Client: The target is a DUF3224 domain-containing protein from a Planctomycetota bacterium: MPTANATFKIASWKEEPYTTEPQKMVQAHVARTFEGDLEGTSHTEYLMAYTPAGASFVGLERFTGKLKGKEGTFVFQREGDVGADGVVHERFHIIAGSGTGKLEGISGKGTWDSGHADSYPIAFEFTL

The starting nanobody, numbered sequentially along its chain, is: EVQLVESGGGLVQAGGSLRLSCVASGIDISDSFMAWYRQPPGNERDWVATIWDGYTGYADSVKGRFTVSRDNAKNTLYLQMNSLEPEDTATYYCWDFQRSIWGQGTLVTVSS

Here is the predicted structure of the unmutated complex.
């Protein structure tokens, strides 16, 4: 599988609680910017649950831009947890059939584990 | 525009106490996962404590001695450090998980 290596930064993060008892649950609206083999932006809609262990989340994210110079969009699904120590353990996959433009037919997956960082390395294993 | 500013560091004798503050602007910390990290001289940053939605968590090395808290009205995160040991010597940083933003740090030196 070819690998696309990039970094991202959080451009914005807004949460809207929809349940506060017995645990807080939120919808989160997140924008990211990407540099490297992915050049562009993304928007994620998360659902998150806060617990004494930290938080758990699922999300759908649309990337818009270029992957290794090929312009288009795709959607990927994220899921994972963050612990009290701030370490995220996440897996994701590209939703088959979501690719547009030069990215039509893209599929792929990855994992993302991160603590603290100024910018976040990420790798997509993909086929196109 | 988001900024975190730590203060309250200094020189203290072993067994002593300090309270660190982290004042936030451009965000509302009541909605954030907020953490304290520390960087001992010549070492990487280590996680110390986190506060989220009224929950707290601590690294094993500081449990029972350190307390993280926040004052939402002052938009300020605190770290109360008691029973300080020389091994607690480090630059202490606050961090916002969601926005991935650090403060500038405040130095704590614990002498034996």
């Amino acid at each position: 599988m070819p690998t696309a290596n990039a970094t991202f930064k959080i451009a914005s993060w807004k949460e809207e609680p929809y349940t506060t008892e017995p645990q807080k649950m939120v919808q989160a609206h997140v924008a990211r910017t990407f540099e490297g083999d992915l050049e562009g932006t993304s928007h994620t809609e998360y659902l998150m649950a806060y617990t004494p262990a930290g938080a758990s989340f699922v999300g759908l994210e649309r990337f818009t831009g270029k992957l290794k110079g090929k312009e288009g969009t795709f959607v990927f699904q994220r899921e994972g947890d963050v612990g009290a120590d701030g370490v995220v353990h996440e897996r994701f996959h590209i939703i088959a059939g979501s690719g547009t433009g030069k990215l039509e037919g893209i599929s792929g997956k990855g994992t993302w584990d991160s603590g603290h960082a100024d910018s976040y390395p990420i790798a997509f294993e993909f086929t196109l | 525009e988001v900024q975190l500013v730590e203060s309250g560091g200094g020189l203290v004798q072993a067994g002593g106490s300090l309270r660190l503050s982290c004042v936030a602007s451009g965000i509302d910390i009541s909605d954030s996962f907020m953490a304290w990290y520390r960087q001992p001289p010549g070492n990487e940053r280590d996680w110390v404590a986190t506060i989220w939605d009224g929950y707290t968590g601590y690294a094993d090395s500081v449990k029972g001695r350190f307390t993280v808290s926040r004052d939402n009205a002052k938009n300020t995160l605190y770290l109360q450090m008691n029973s300080l040991e020389p091994e607690d010597t480090a630059t202490y940083y606050c961090w916002d998980f969601q926005r991935s933003i650090w403060g500038q740090g405040t130095l704590v030196t614990v002498s034996s």

Consultant: All structures and binding changes here are computed predictions, not laboratory measurements.

Client: The first trial makes binder mutations D31N in CDR1, G57R in CDR2 and F97Y in CDR3. D31 forms a salt bridge with target K24, G57 grazes target A84, and F97 rests against target V82 and G86.

Consultant: The set is predicted to be severely damaging. N31 hydrogen-bonds to target K24, R57 meets target A84, and Y97 bonds to the target's D85 backbone. Binder framework residues Y37 and W47 lose their backbone bonds to that same A84–D85 stretch, which may explain the drop.

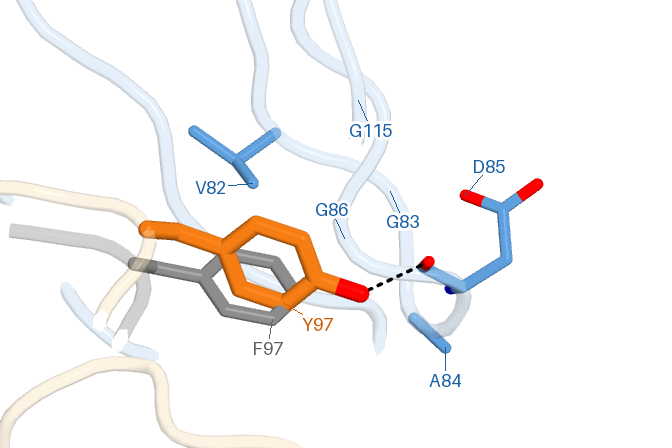
F97Y near target V82, D85 and G86, with the old side chain gray, the new one orange and target residues blue. Only one of the repeated predictions is pictured each time, with dashes for its possible hydrogen bonds; the text counts only contacts that most of the models share.

Client: What about F97Y alone, at that contact with target V82 and G86?

Consultant: It is predicted to be tolerated, leaving the starting design as the reference. Tyrosine trades packing on target V82 for a bond to the D85 backbone, perhaps an even exchange. The previous loss therefore probably involves D31N or G57R.

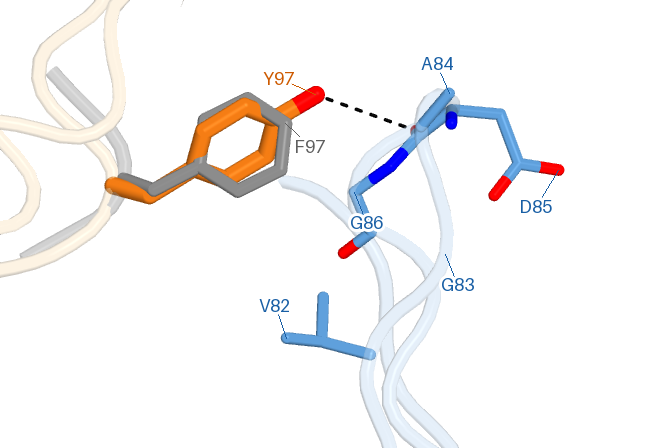
F97Y beside target V82, D85 and G86.

Client: And G54R? This CDR2 glycine has no stable contact with the target.

Consultant: That is predicted to strengthen binding, and it becomes the reference. Arginine reaches the target's T20 backbone and forms a salt bridge with E21. Its length and positive charge apparently suit this acidic loop.

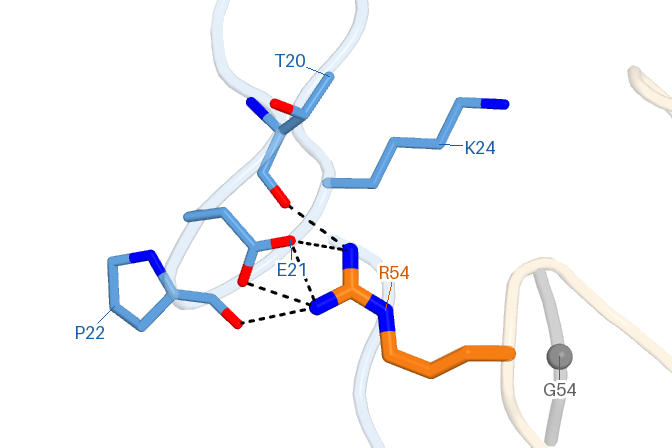
G54R with target T20 and E21.

Client: Next are S30F in CDR1 with Q98K and S100R in CDR3. S30 skims target K24, Q98 contacts target W13, E15 and Y50, and S100 hydrogen-bonds to target A117 and Y120.

Consultant: Together they are predicted to weaken binding. K98 pairs with target E15 and R100 bonds to target S114, G115 and Y120, but F30 finds no steady partner. Binder W47 loses its bond to target A84, a possible cost.

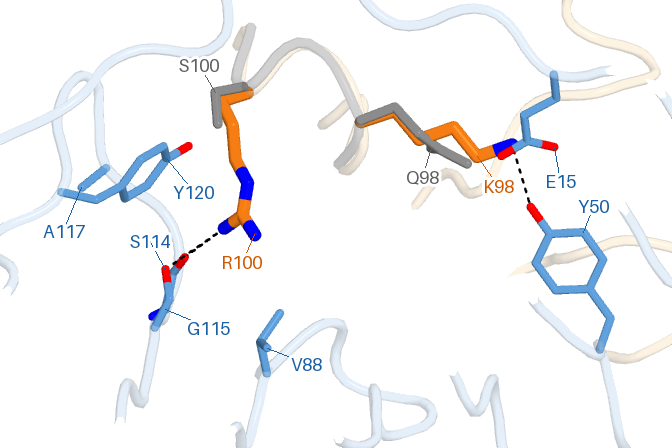
S100R and Q98K among target E15, Y50, S114 and Y120.

Client: How about F33W, Q98H and R99L? In CDR1, F33 lies against target Y50, G54, A55 and V82. In CDR3, Q98 has those same partners and R99 bonds to the target's W13 backbone.

Consultant: These are predicted to be tolerated, so the reference stands. W33 keeps the packing, H98 bonds to target W13 and E15, and L99 touches target S12. Losing links to target K24 and A117 may offset any gain.

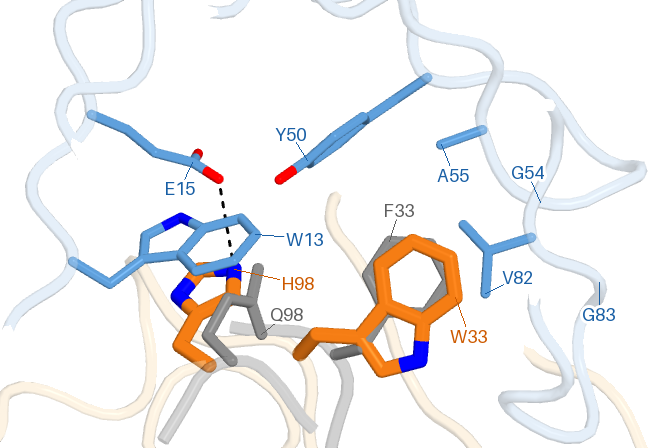
F33W and Q98H with target W13, E15, Y50 and V82.

Client: Take D31R, Y55M and S100F. D31 pairs with target K24, Y55 in CDR2 covers target Y50, T51 and P52, and S100 bonds to target A117 and Y120.

Consultant: Binding is predicted to weaken greatly, and no reliable pose emerges. Arginine may repel target K24, and phenylalanine cannot make serine's side-chain bonds, but neither cause is isolated.

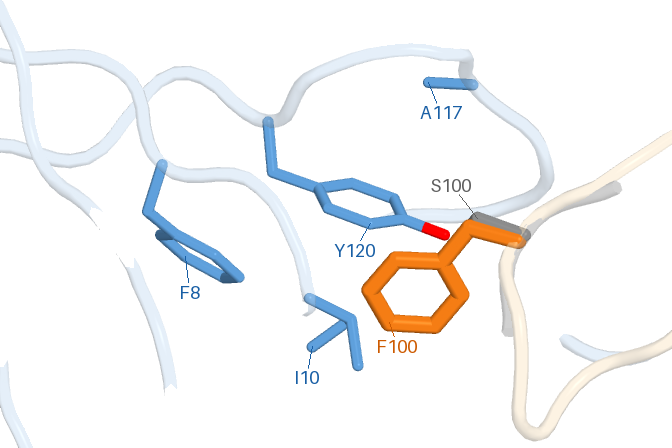
S100F overlaid on the reference pose, near target F8, I10, A117 and Y120.

Client: What of G57R, W95K and S100H? G57 grazes target A84, W95 in CDR3 leans on target H116, and S100 bonds to target A117 and Y120.

Consultant: This trial is predicted to be damaging. H100 bonds to target D118 and Y120, but K95 hardly reaches the target. R57 presses on target A84 while binder Y37 and W47 lose their backbone bonds, as in the first trial, suggesting that arginine crowds this spot.

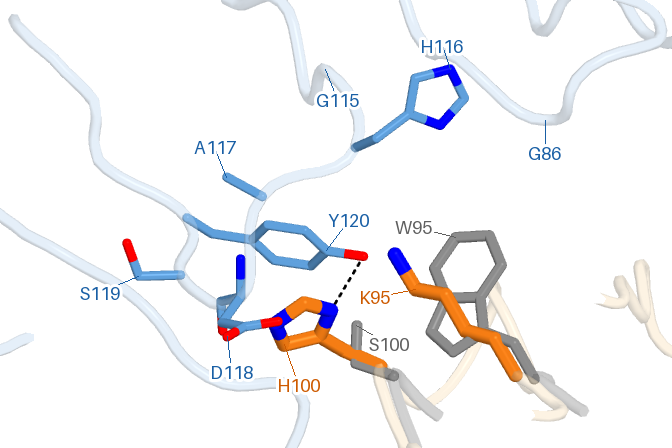
S100H and W95K near target H116, D118 and Y120.

Client: And F33W, Y55Q and W95Q? F33 and Y55 share target Y50 among their partners, and W95 touches target H116.

Consultant: The predicted effect is neutral, and none is kept. W33 adds a hydrogen bond to target Y50, Q55 retains target P52, and Q95 bonds to target H116. These may balance lost links to target K24 and T20.

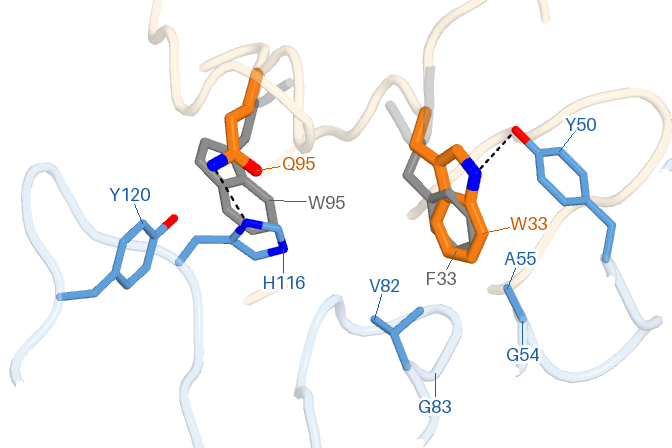
F33W and W95Q with target Y50, V82 and H116.

Client: Consider T50F and D53E in CDR2, plus W95L. T50 bonds to the target's A84 backbone, D53 touches target K24, and W95 meets target H116.

Consultant: They are predicted to be very damaging, with no dependable pose to inspect. Plausibly, phenylalanine removes threonine's hydrogen bond and overfills its space, though the other mutations may contribute.

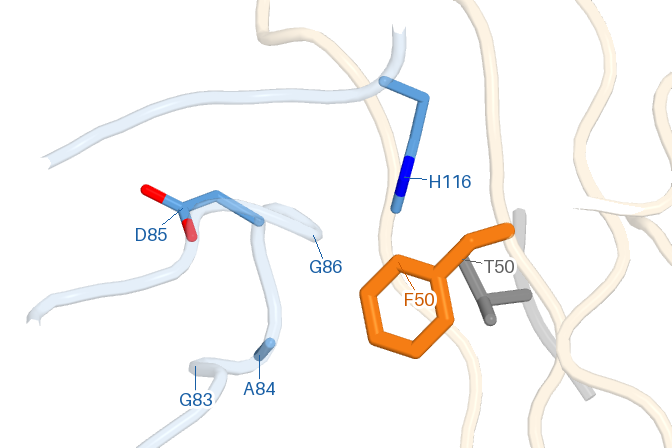
T50F beside target A84, D85 and H116.

Client: What happens with F33L, R54H and S100I? F33 covers the target patch around Y50 and V82, R54 holds target T20 and E21, and S100 bonds to target A117 and Y120.

Consultant: The combination is predicted to weaken binding sharply. L33 keeps only target V82, H54 loses the loop, and I100 sits against target I10 and Y120 without hydrogen bonds. Losses at all three sites probably add up.

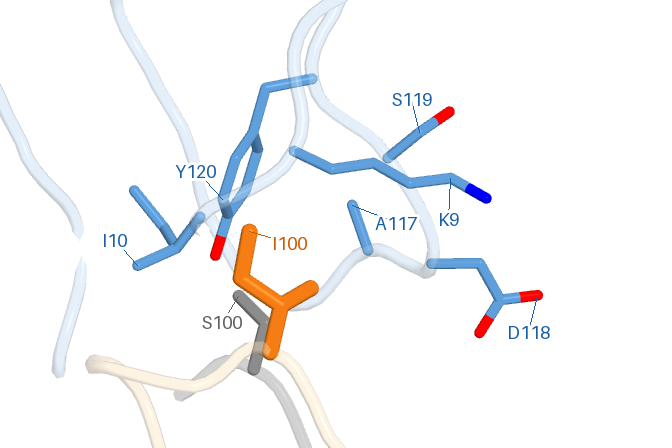
S100I near target I10, A117 and Y120.

Client: Now S30D, Q98W and S100W? S30 skims target K24, Q98 contacts target W13, E15 and Y50, and S100 bonds to target A117 and Y120.

Consultant: These are predicted to be damaging, although W98 spreads over target W13, M48, Y50 and A55, and W100 over target A117 through Y120. D30 still only skims the target. Target E15 loses its bond and lies near binder D31, so repulsion may outweigh the packing.

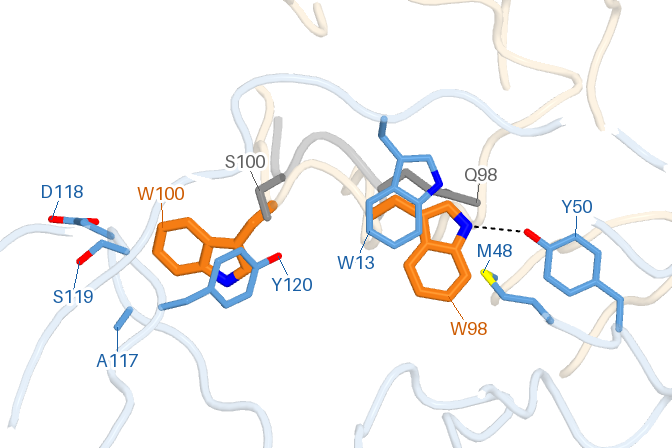
Q98W and S100W among target W13, M48, Y50 and Y120.

Client: How do Q98H, R99L and S100N fare? The old CDR3 residues hydrogen-bond to target E15 and Y50, to W13, and to A117 and Y120, respectively.

Consultant: They are predicted to be advantageous, and all join G54R in the reference. H98 bonds to target W13 and E15, L99 contacts target I10 and S12, and N100 bonds to target Y120 and the D118 backbone. The first two are neutral alongside F33W, which points toward asparagine's amide without isolating it.

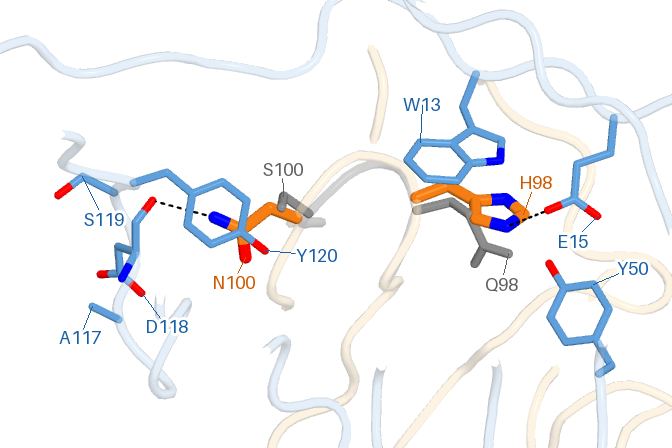
Q98H and S100N with target W13, E15, D118 and Y120.

Client: What about G57A, where the binder's glycine now has no lasting contact?

Consultant: Alanine is predicted to be tolerated, but is not adopted. Its methyl only brushes target A84, probably too little to matter.

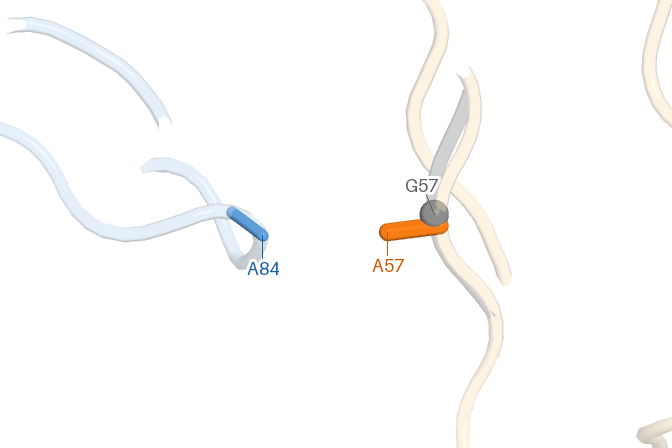
G57A beside target A84.

Client: And F33E, F97N and L99S? F33 touches target V82 and G86, F97 target W13, V82 and V88, and L99 target I10 and S12.

Consultant: Predicted binding weakens drastically, and the binder cannot be placed with confidence. Polar replacements likely suit this largely hydrophobic surface poorly.

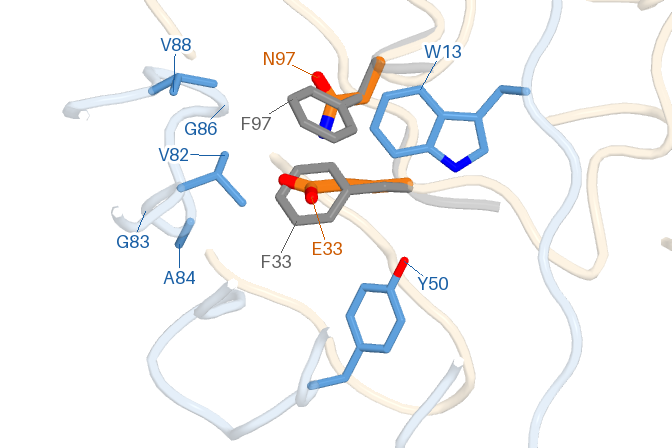
F33E and F97N overlaid on the reference pose, near target W13, V82 and V88.

Client: What does T50R do alone, given threonine's bond to the target's A84 backbone?

Consultant: It is predicted to be highly damaging. Arginine gives up that bond and lies against target D85, while binder Y37 loses its bond there and binder W47 leaves target A84. As with T50F, the site seems too tight for a large residue.

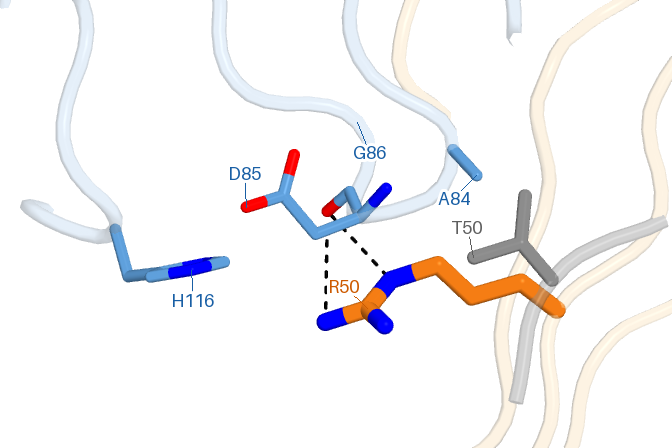
T50R with target A84, D85 and H116.

Client: Suppose G57A comes with D28N and M34I in CDR1. None of the old residues touches the target consistently.

Consultant: This set is predicted to strengthen binding and enters the reference. N28 and I34 make no steady contact, and A57 just brushes target A84, so direct contacts do not explain it. Binder F33 regains target Y50 and G54, possibly through a shift in loop shape.

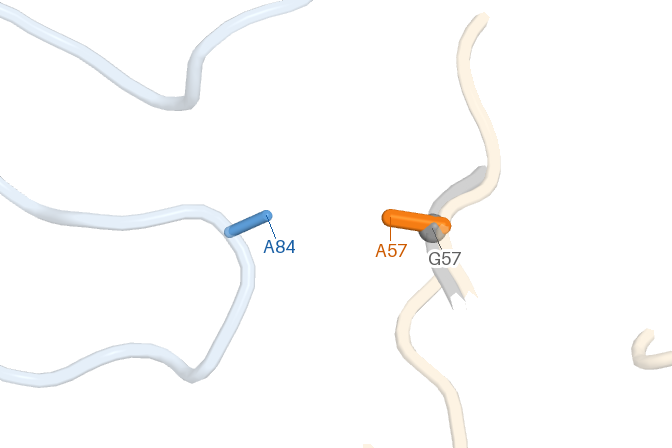
G57A next to target A84.

Client: How about N100Q? The binder's asparagine bonds to target Y120 and the D118 backbone.

Consultant: That mutation is predicted to weaken binding. Glutamine touches target I10 and Y120 but makes neither bond, suggesting that one extra methylene misplaces the amide.

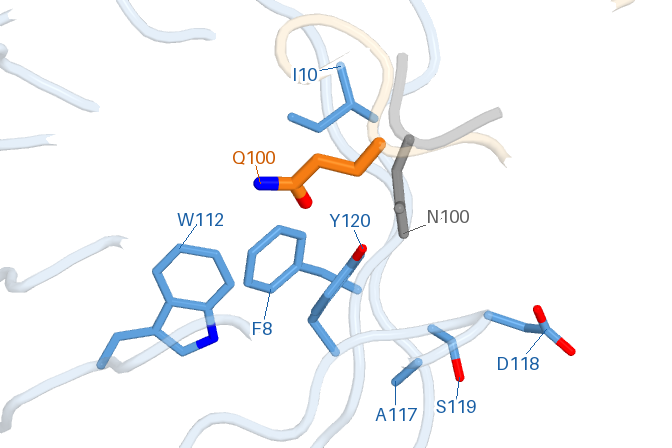
N100Q near target I10, D118 and Y120.

Client: What about R54G, Y55F and H98F? R54 holds target T20 and E21, Y55 covers target T51 and P52, and H98 touches target W13 while bonding to E15 and Y50.

Consultant: They are predicted to be strongly damaging. F55 keeps its packing, but the glycine loses the loop, and F98 meets target W13 and E15 without hydrogen bonds. The missing polar links are the likely cause.

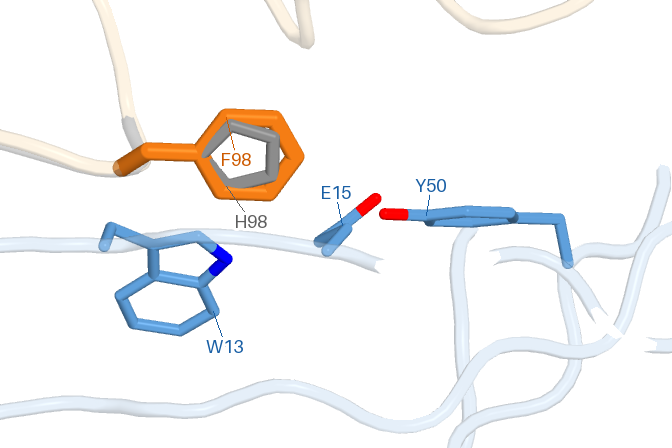
H98F among target W13, E15 and Y50.

Client: And the reversions N28D, L99R and N100S? N28 has no steady partner, L99 touches target S12, and N100 bonds to target D118 and Y120.

Consultant: Reverting is predicted to weaken binding. D28 remains unengaged, R99 regains the target's W13 backbone, and S100 keeps target Y120 but misses D118. That loss may contribute, along with reduced packing by binder F33, W95 and F97.

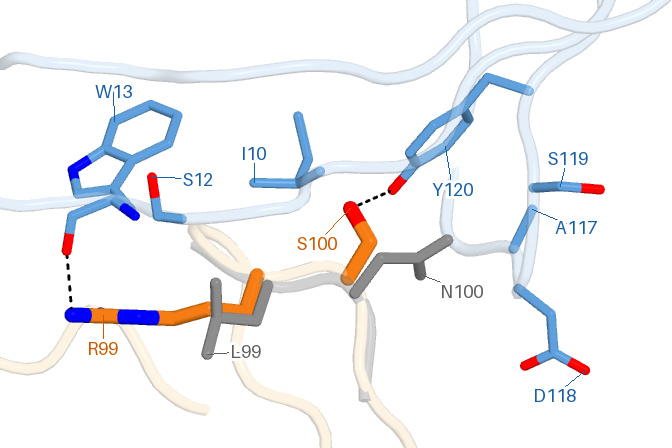
N100S and L99R with target S12, W13, D118 and Y120.

Client: Which design is best overall?

Consultant: The one carrying D28N, M34I, G54R, G57A, Q98H, R99L and S100N. It has a confidently modelled interface and is predicted to bind far better than the start: EVQLVESGGGLVQAGGSLRLSCVASGINISDSFIAWYRQPPGNERDWVATIWDRYTAYADSVKGRFTVSRDNAKNTLYLQMNSLEPEDTATYYCWDFHLNIWGQGTLVTVSS

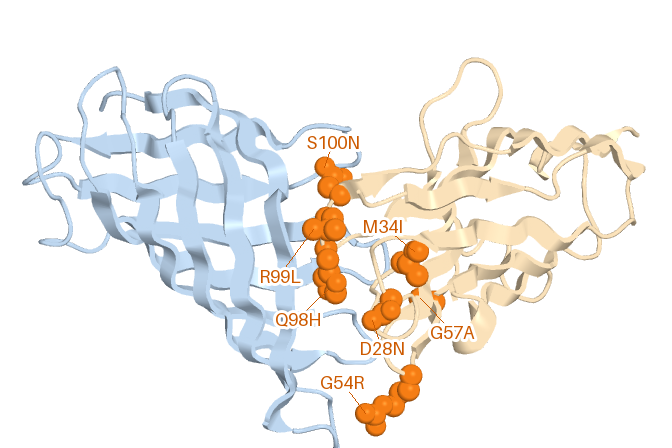
The whole final complex, with the target pale blue, the binder pale orange and side chains that differ from the start as orange spheres.

Client: So what does this target want from a binder?

Consultant: The predictions favor aromatic residues at binder positions 33 and 97, over the target patch around V82, with binder W52 against target Y50 and P52. Around these they favor well-placed polar groups: arginine at 54 for target E21, histidine at 98 for target E15 and Y50, and asparagine at 100 for target D118 and Y120. Single mutations support the choices at 54 and 100, whereas H98 and L99 rest on combinations.

They also favor keeping binder T50 and a small residue at 57, so that framework Y37 and W47 can meet target A84 and D85. They argue against bulk at 50 or 57, polar replacements for the central aromatics, and side chains larger than asparagine at 100, even when those add contacts.